The target was a response regulator from Polymorphobacter.

Target sequence: MENIVPNATTILVVDDEALIADMVCDALTDSGFEVVVANDGGEALSMIAMNPHIHALVTDINMGAGADGWHVARCAREACPCIPVVYTTGGAAHEWVRHGVNGSILVVKPFHVDRIVSALNQLLNGLPTTH

Starting binder sequence: DRNYFLELDLEDEDGEYTVTINLIDEDGRLVMQMEMELKDEEKQKDVISIFKKFVGEFEVEGNKYKLTLSGPISEDDVVEFLKKLPIFN

In silico complex, binder last:
């Protein structure tokens, strides 16, 4: 007996490290999300501007030259004010208080990818942080 | 300028040591959450020590999970606290 599959929630994953982007993408796809990948901030901004169906953002902060994850997230919130945002970082955590969008989650590298899945589910479902 | 409350959540199971830091605004809303996995118990103790120095007294009960809320503190104080964490140095 087959069930009708509901429309998937679309996640934009932004990371200039292809291995990390692929790892996160695989975990999110296995959890039932549709995933669009951008490998730099400029690509991410273009996707946000042109795709109104992005439901959440997972973004690295430091992506070399150009737009960083702080900027990407602000632009995403201008397009969709309540969009869930998960940042990942290896080193910029202390800037997060001043530059992070309200209601976001910051996951410090190194991380198990299930932390990203859990963070997204927490934000998408509106559930409080456990533990 | 706004003030915040910091909440520290601890977990040590099966040789994994994790700390979750919640930044809560004066309206009680979770503004940001930071999650980190630490190499060992000594690193977790270092985070606890820094947290205590910044936000005052708190209580840790045995080796079980403990949620501790401290504040209010300014944005600048939160930034200074985060800079002192050993995982970024």
């Amino acid at each position: 007996m087959e069930n009708i599959v509901p429309n998937a929630t679309t996640i934009l994953v932004v990371d200039d490290e292809a291995l990390i982007a692929d790892m996160v993408c695989d975990a999110l796809t296995d959890s039932g999300f549709e995933v669009v990948v951008a490998n730099d901030g400029g690509e991410a901004l273009s996707m946000i501007a042109m795709n109104p169906h992005i439901h959440a953002l997972v973004t690295d902060i430091n992506m070399g030259a150009g737009a960083d994850g702080w900027h990407v997230a602000r632009c995403a919130r201008e397009a969709c004010p309540c969009i869930p945002v998960v940042y990942t970082t290896g080193g910029a955590a202390h800037e997060w208080v001043r530059h992070g969008v309200n209601g976001s989650i910051l996951v410090v590298k190194p991380f198990h990818v299930d932390r990203i899945v859990s963070a997204l589910n927490q934000l998408l479902n509106g559930l409080p942080t456990t533990h | 300028d706004r003030n915040y409350f910091l909440e520290l959540d601890l977990e040590d199971e099966d040789g994994e040591y994790t700390v979750t830091i919640n930044l809560i605004d004066e309206d009680g809303r979770l503004v940001m959450q930071m999650e980190m996995e630490l190499k060992d118990e000594e690193k977790q103790k270092d985070v606890i020590s820094i947290f205590k120095k910044f936000v005052g007294e708190f209580e840790v009960e045995g080796n079980k999970y403990k949620l501790t809320l401290s504040g209010p503190i300014s944005e600048d104080d939160v930034v200074e606290f985060l800079k002192k964490l050993p995982i970024f140095n």

Every structure and outcome below was computed rather than measured, so each statement about binding is a prediction drawn from a modeled interface.

## Variant 1: V31Y+M32A

Predicted affinity fell with V31Y+M32A. On the binder's third strand, V31 had made a backbone hydrogen bond with target G103, while M32 lay against target W96, V97 and G100. The variant could not be placed reliably. Alanine would leave much of that hydrophobic patch uncovered, though the bulky tyrosine may also have contributed.

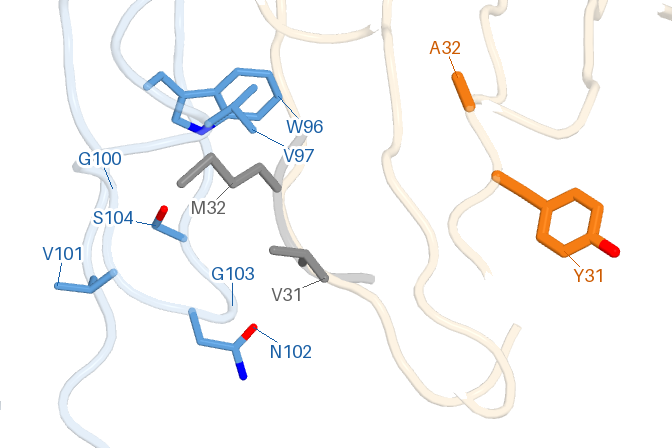
V31Y+M32A overlaid near target W96, V97 and G103, with old side chains gray, new ones orange and target residues blue. These views use one predicted model apiece and draw its polar contacts as dashes; the text goes by what most predictions agree on, which may be fewer bonds.

## Variant 2: L82H+K83G

L82H+K83G was inferior by the score. Both original residues, on the binder's second helix, had rested against target H94, and no dependable complex emerged without them. Glycine removes a side chain and tends to destabilize helices, which could explain the result, as could replacing leucine with a polar ring.

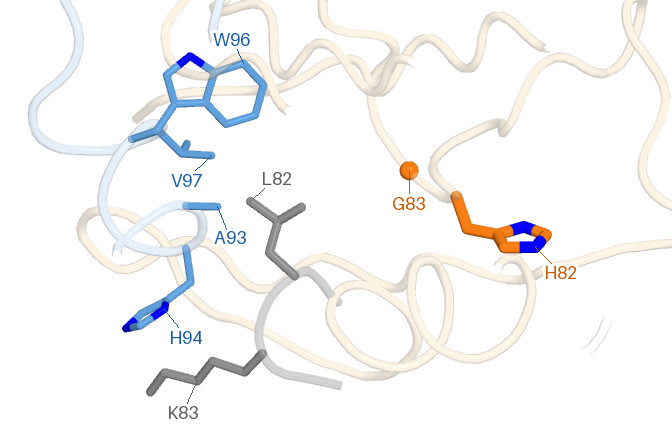
L82H+K83G overlaid beside target A93, H94, W96 and V97.

## Variant 3: D9I+V19L

With D9I+V19L, computed binding went down and the binder's placement became uncertain. These positions, on its first and second strands, had not consistently touched the target, so lost contacts do not explain the outcome.

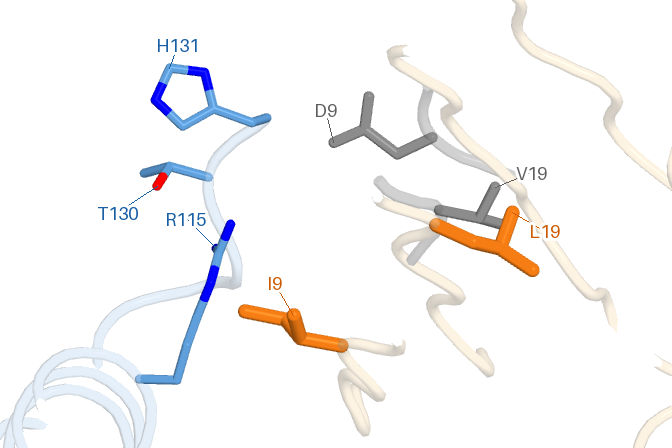
D9I+V19L overlaid with target R115, T130 and H131.

## Variant 4: Q33N+M34R

Q33N+M34R was expected to hurt. In the binder's third strand, Q33 had paired its backbone with target S104 and L106 and touched I105. Binder M34 had nestled among target A93, W96, L106 and V108. The new arrangement was unresolved. A charged arginine seems poorly suited to that nonpolar site, but the shorter asparagine could share responsibility.

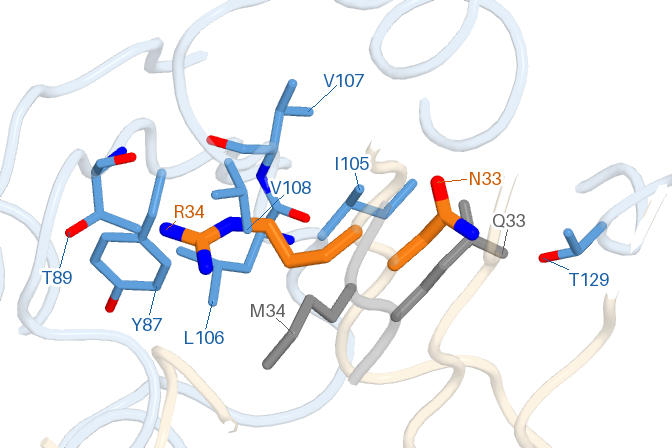
Q33N+M34R overlaid near target I105, L106, V107 and V108.

## Variant 5: L67F+D76Y

L67F+D76Y left predicted affinity about level, and the starting binder remained the working design. Position 67, on the binder's fifth strand, made no lasting target contact with either side chain. On the second helix, tyrosine gave up D76's salt bridge to target R98, and binder V79 also lost touch with that arginine. These contacts appeared dispensable.

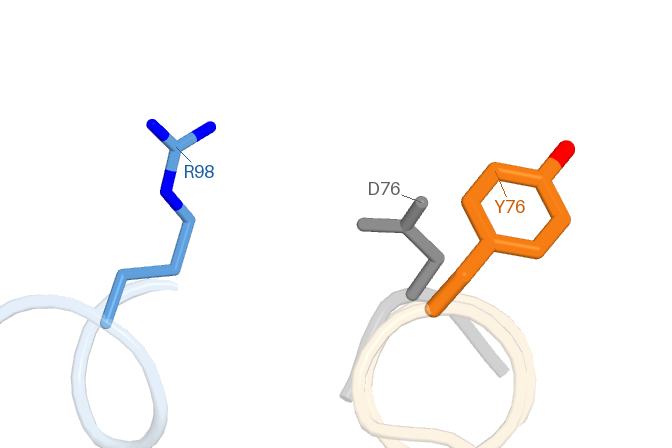
D76Y shown with target R98.

## Variant 6: V31T+E75R

Computed binding went down for V31T+E75R, which had no well-defined position on the target. Binder V31 had hydrogen-bonded through its backbone to target G103. E75, on the binder's second helix, had touched target V97 and formed a salt bridge with R98. Facing one arginine with another could cause repulsion, although the threonine's effect was not separated out.

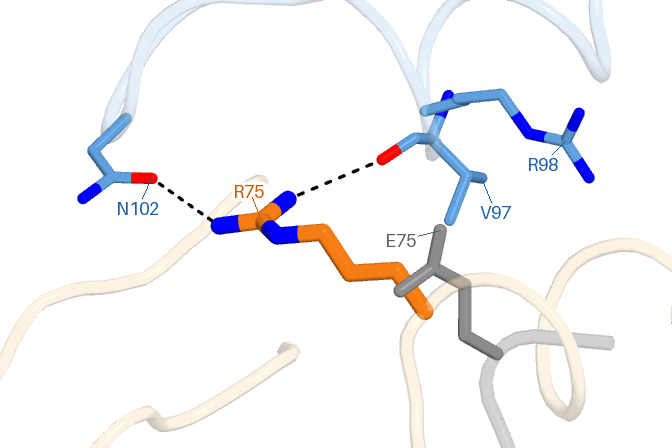
E75R beside target V97, R98 and N102.

## Variant 7: D9T+L82Q

The score barely distinguished D9T+L82Q from the working design, and it was not kept. Binder position 9 still made no regular target contact. Q82 retained leucine's contact with target H94 and also reached W96, while binder K83 left H94 and E75 lost its salt bridge to target R98. Gains and losses may have balanced, and position 82 apparently could accept a polar side chain.

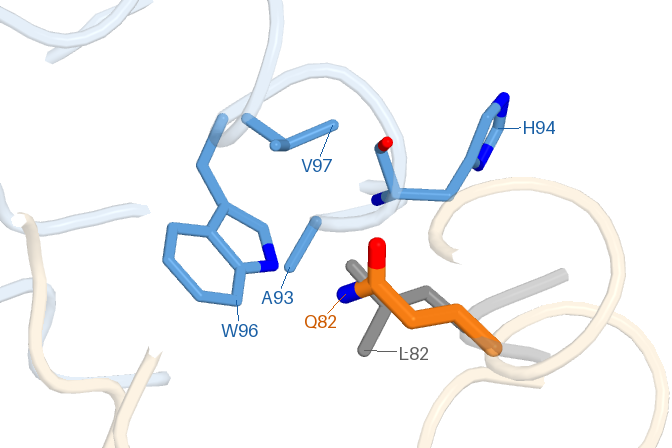
L82Q among target A93, H94, W96 and V97.

## Variant 8: Q33I+E75Q

Q33I+E75Q lowered predicted affinity and left the binding geometry in doubt. Binder Q33 had sat in the strand pairing, against target I105, and binder E75 had met target V97 and R98. Isoleucine can keep backbone hydrogen bonds but branches close to the main chain, while glutamine keeps glutamate's size without its charge. Either difference could have mattered.

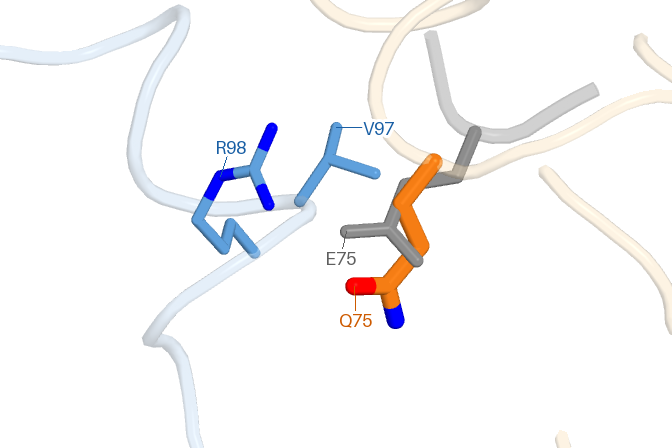
E75Q next to target V97 and R98.

## Variant 9: E75Q+D76Y

The pair E75Q+D76Y was inferior by the score, with no trustworthy complex. It removed both helix carboxylates that had bridged to target R98. Since D76Y had been tolerated in variant 5, the likelier cause was E75Q, or the loss of both negative charges at once.

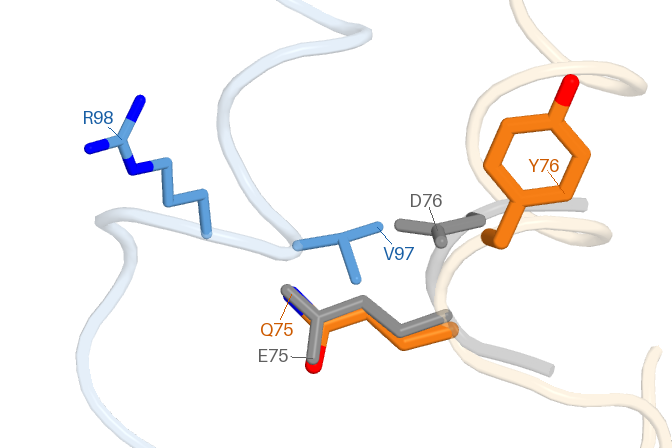
E75Q+D76Y with target V97 and R98.

## Variant 10: N22G+E35K

Predicted affinity dropped with N22G+E35K, and the binder's location was uncertain. N22, on its second strand, had no persistent target partner. E35, on the third, had made backbone hydrogen bonds with target L106 and V108 and a salt bridge with R115. Lysine would put like charges together there, and glycine might separately have loosened the binder's sheet.

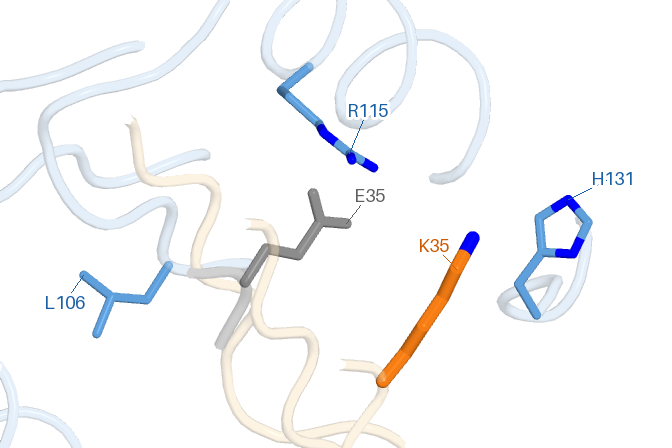
E35K overlaid near target L106, R115 and H131.

## Variant 11: L23I+E75Q

L23I+E75Q was expected to hurt binding. L23, on the binder's second strand, had leaned against target V97, as had binder E75, and the new contacts could not be read. Every variant containing E75Q had now fared worse, which cast suspicion on that change, although it was never tested alone.

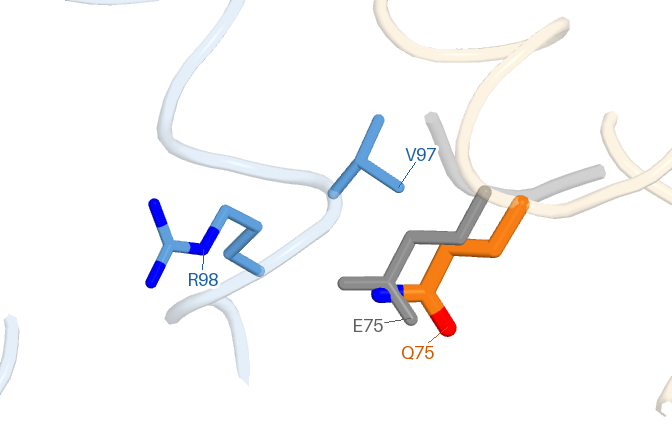
E75Q alongside target V97 and R98.

## Variant 12: K53P+N89Q

Predicted affinity rose with K53P+N89Q, which became the working design. Neither position, in the binder's first helix and at its C-terminus, held a regular target contact before or after. Elsewhere, binder E35 gained contact with target I105, and binder E75 lost its salt bridge to target R98. The contacts do not clearly explain the gain, but that bridge was evidently not essential.

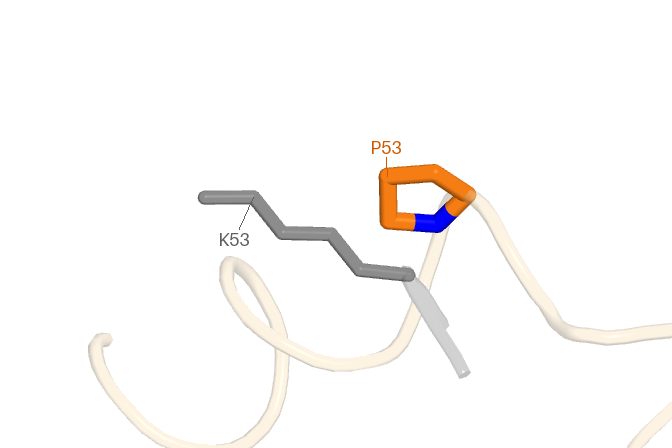
K53P in an overlay of the two binders, with no target residue close enough to draw.

## Variant 13: V79N+I87F

V79N+I87F was inferior by the score to the new working design and gave no reliable placement. On the binder's second helix, V79 had touched target H94 and R98, while I87 only grazed target A93 and V108. Asparagine offers less nonpolar surface than valine, and phenylalanine may have crowded the neighboring residues.

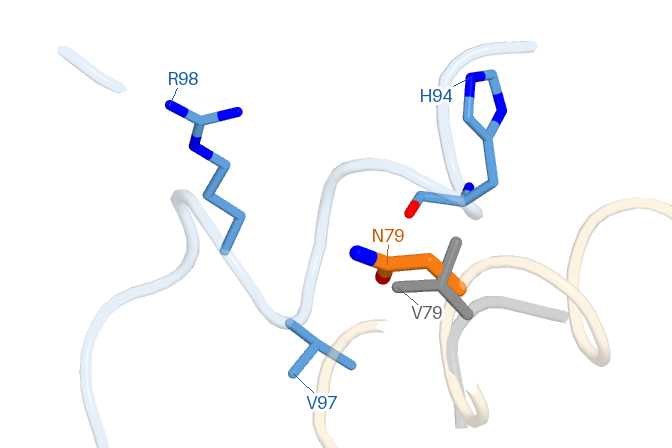
V79N near target H94, V97 and R98.

## Variant 14: V31A+V78A

Computed binding went down sharply with V31A+V78A. Binder V31 had joined the strand pairing at target G103, and V78, on the second helix, had touched target V97. The variant's position was unresolved. Alanine can keep a backbone hydrogen bond, so weaker strand preference at 31 or lost hydrophobic bulk at either position seemed more plausible causes.

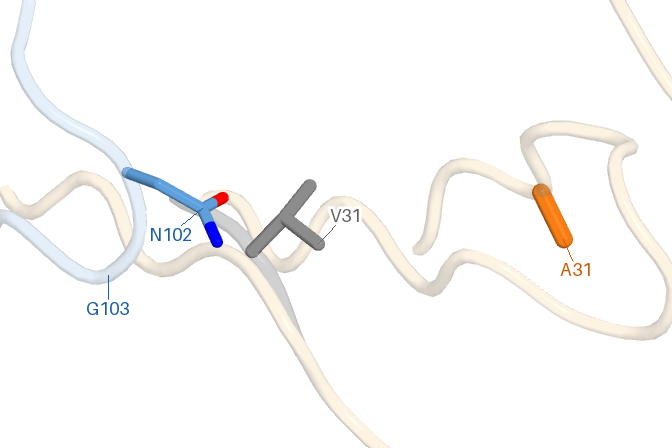
V31A overlaid beside target N102 and G103.

## Variant 15: E16S+L82M

For E16S+L82M, predicted affinity fell steeply and no convincing complex formed. E16, on the binder's second strand, had made no sustained target contact, whereas binder L82 had met target H94. Methionine is a mild substitute for leucine, and glutamine had been tolerated there, so the contacts leave the size of this drop unexplained.

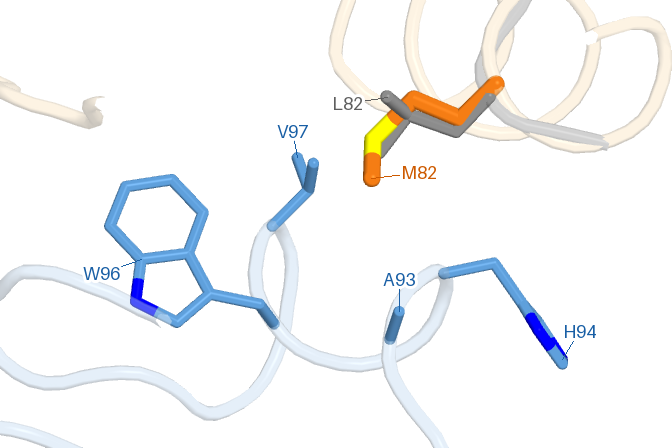
L82M with target A93, H94, W96 and V97.

## Variant 16: N22R+F58Y

N22R+F58Y was superior by the score and was carried forward on top of K53P+N89Q. Neither position, on the binder's second and fourth strands, engaged the target consistently in either design. Binder E75 regained its salt bridge with target R98, but any benefit from the changes was presumably indirect and could not be assigned to one of them.

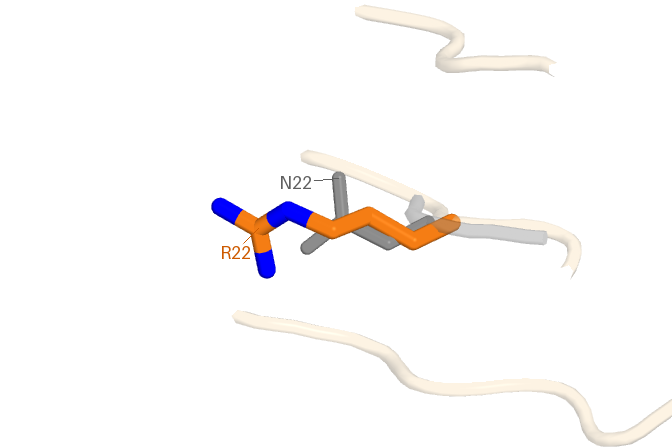
N22R, with no target residue near enough to be shown.

## Variant 17: L30F+D76E

L30F+D76E was expected to hurt considerably, and its placement was unreliable. L30, in a binder loop, had just brushed target T129, while binder D76 had bridged to target R98. Glutamate preserves that charge, and even tyrosine had been tolerated at 76. This pointed tentatively to the larger ring at 30.

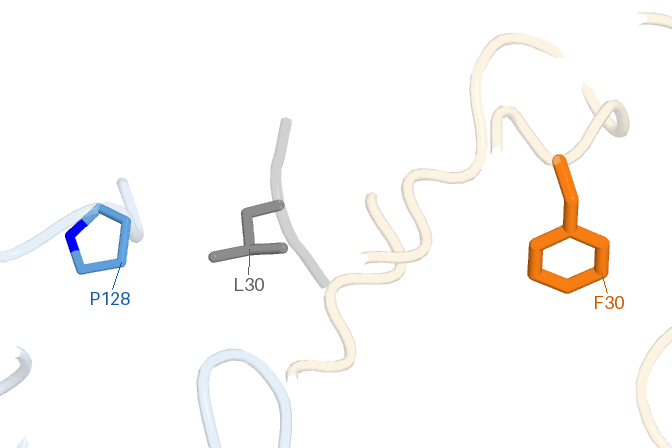
L30F overlaid near target P128.

## Variant 18: T18S+P86Q

Computed binding went up markedly with T18S+P86Q, and both changes entered the working design. On the binder's second strand, T18 had simply touched target R115, whereas S18 hydrogen-bonded to it. On the second helix, P86 had lacked a stable partner. Q86 lay against target G91 and A93 and hydrogen-bonded to H94 and the backbone of A92 and A93. Glutamine's reach and its amide, both donor and acceptor, plausibly suit that exposed backbone, though the two changes were not tested apart.

Binder V31 also gained contact with target W96 and N102, plus a backbone hydrogen bond to S104. Meanwhile binder E75, D76 and V79 gave up their salt bridges or packing with target R98.

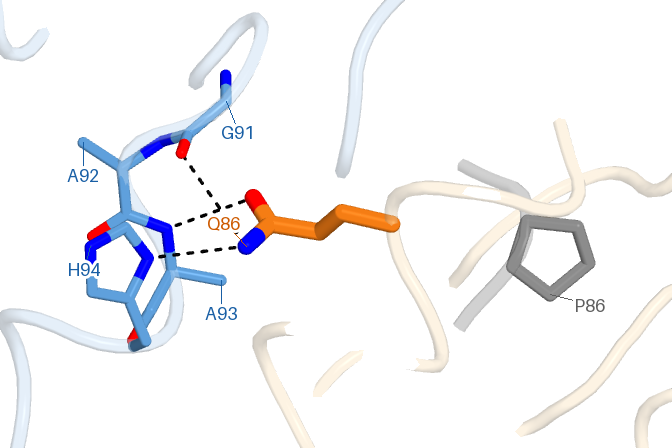
P86Q in an overlay of the two binders, beside target G91, A92, A93 and H94.

## Variant 19: E41K+S70K

E41K+S70K sent predicted affinity far down and left the complex poorly defined. Neither E41, in the binder's first helix, nor S70, in a loop, had been in regular contact with the target. The added positive charge might have disfavored a site containing arginines, but no direct contact accounts for the result.

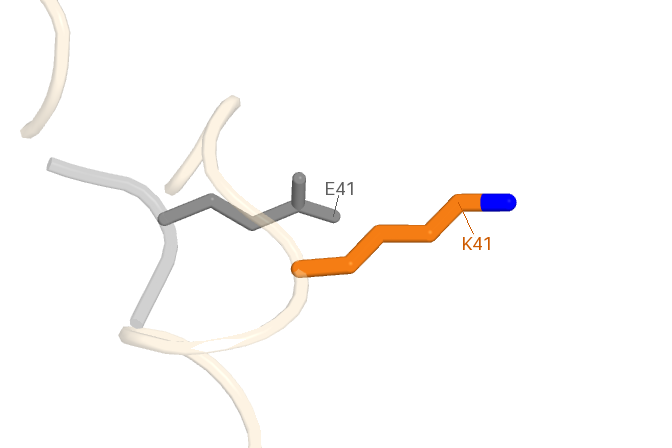
E41K in an overlay, with no target residue close enough to appear.

## The resulting design

The best design was variant 18, carrying T18S+N22R+K53P+F58Y+P86Q+N89Q. It was far superior to the start by the score, and its interface was modeled with confidence.

Final binder sequence: DRNYFLELDLEDEDGEYSVTIRLIDEDGRLVMQMEMELKDEEKQKDVISIFKPFVGEYEVEGNKYKLTLSGPISEDDVVEFLKKLQIFQ

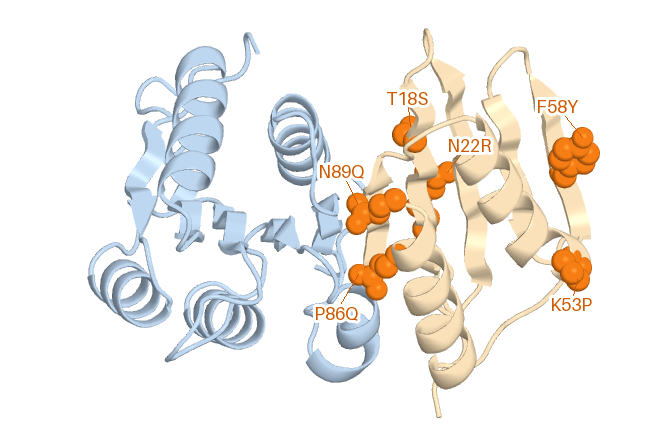
The whole final complex, with the target pale blue, the binder pale orange and side chains that differ from the start as orange spheres.

## What the predictions favored

The predictions favored a binder strand whose backbone, at positions 31, 33 and 35, paired with target G103, S104, L106 and V108. Nonpolar side chains accompanied it: binder L23, V31 and M32 covered target W96, while M32, M34 and M36 covered L106 and V108. Along the second helix, binder E75, V78 and V79 met target V97, and L82 and K83 met H94.

Polar groups were favored around this core. Binder E35 and E37 supplied negative charge for target R115, and S18 added a hydroxyl. Binder Q86 bonded to target A92, A93 and H94. In the final model, binder Q33 also hydrogen-bonded to target Q122, and Q89 to the backbone of K109. Salt bridges to target R98 appeared optional, although every replacement of binder E75 came with lower predicted affinity.

The predictions disfavored variants that shrank binder residues 31, 32 or 78, placed positive charge at 34, 35 or 75, or put an aromatic ring at 30, 31 or 87. Because changes always came in pairs, these cautions about individual positions remain inferences.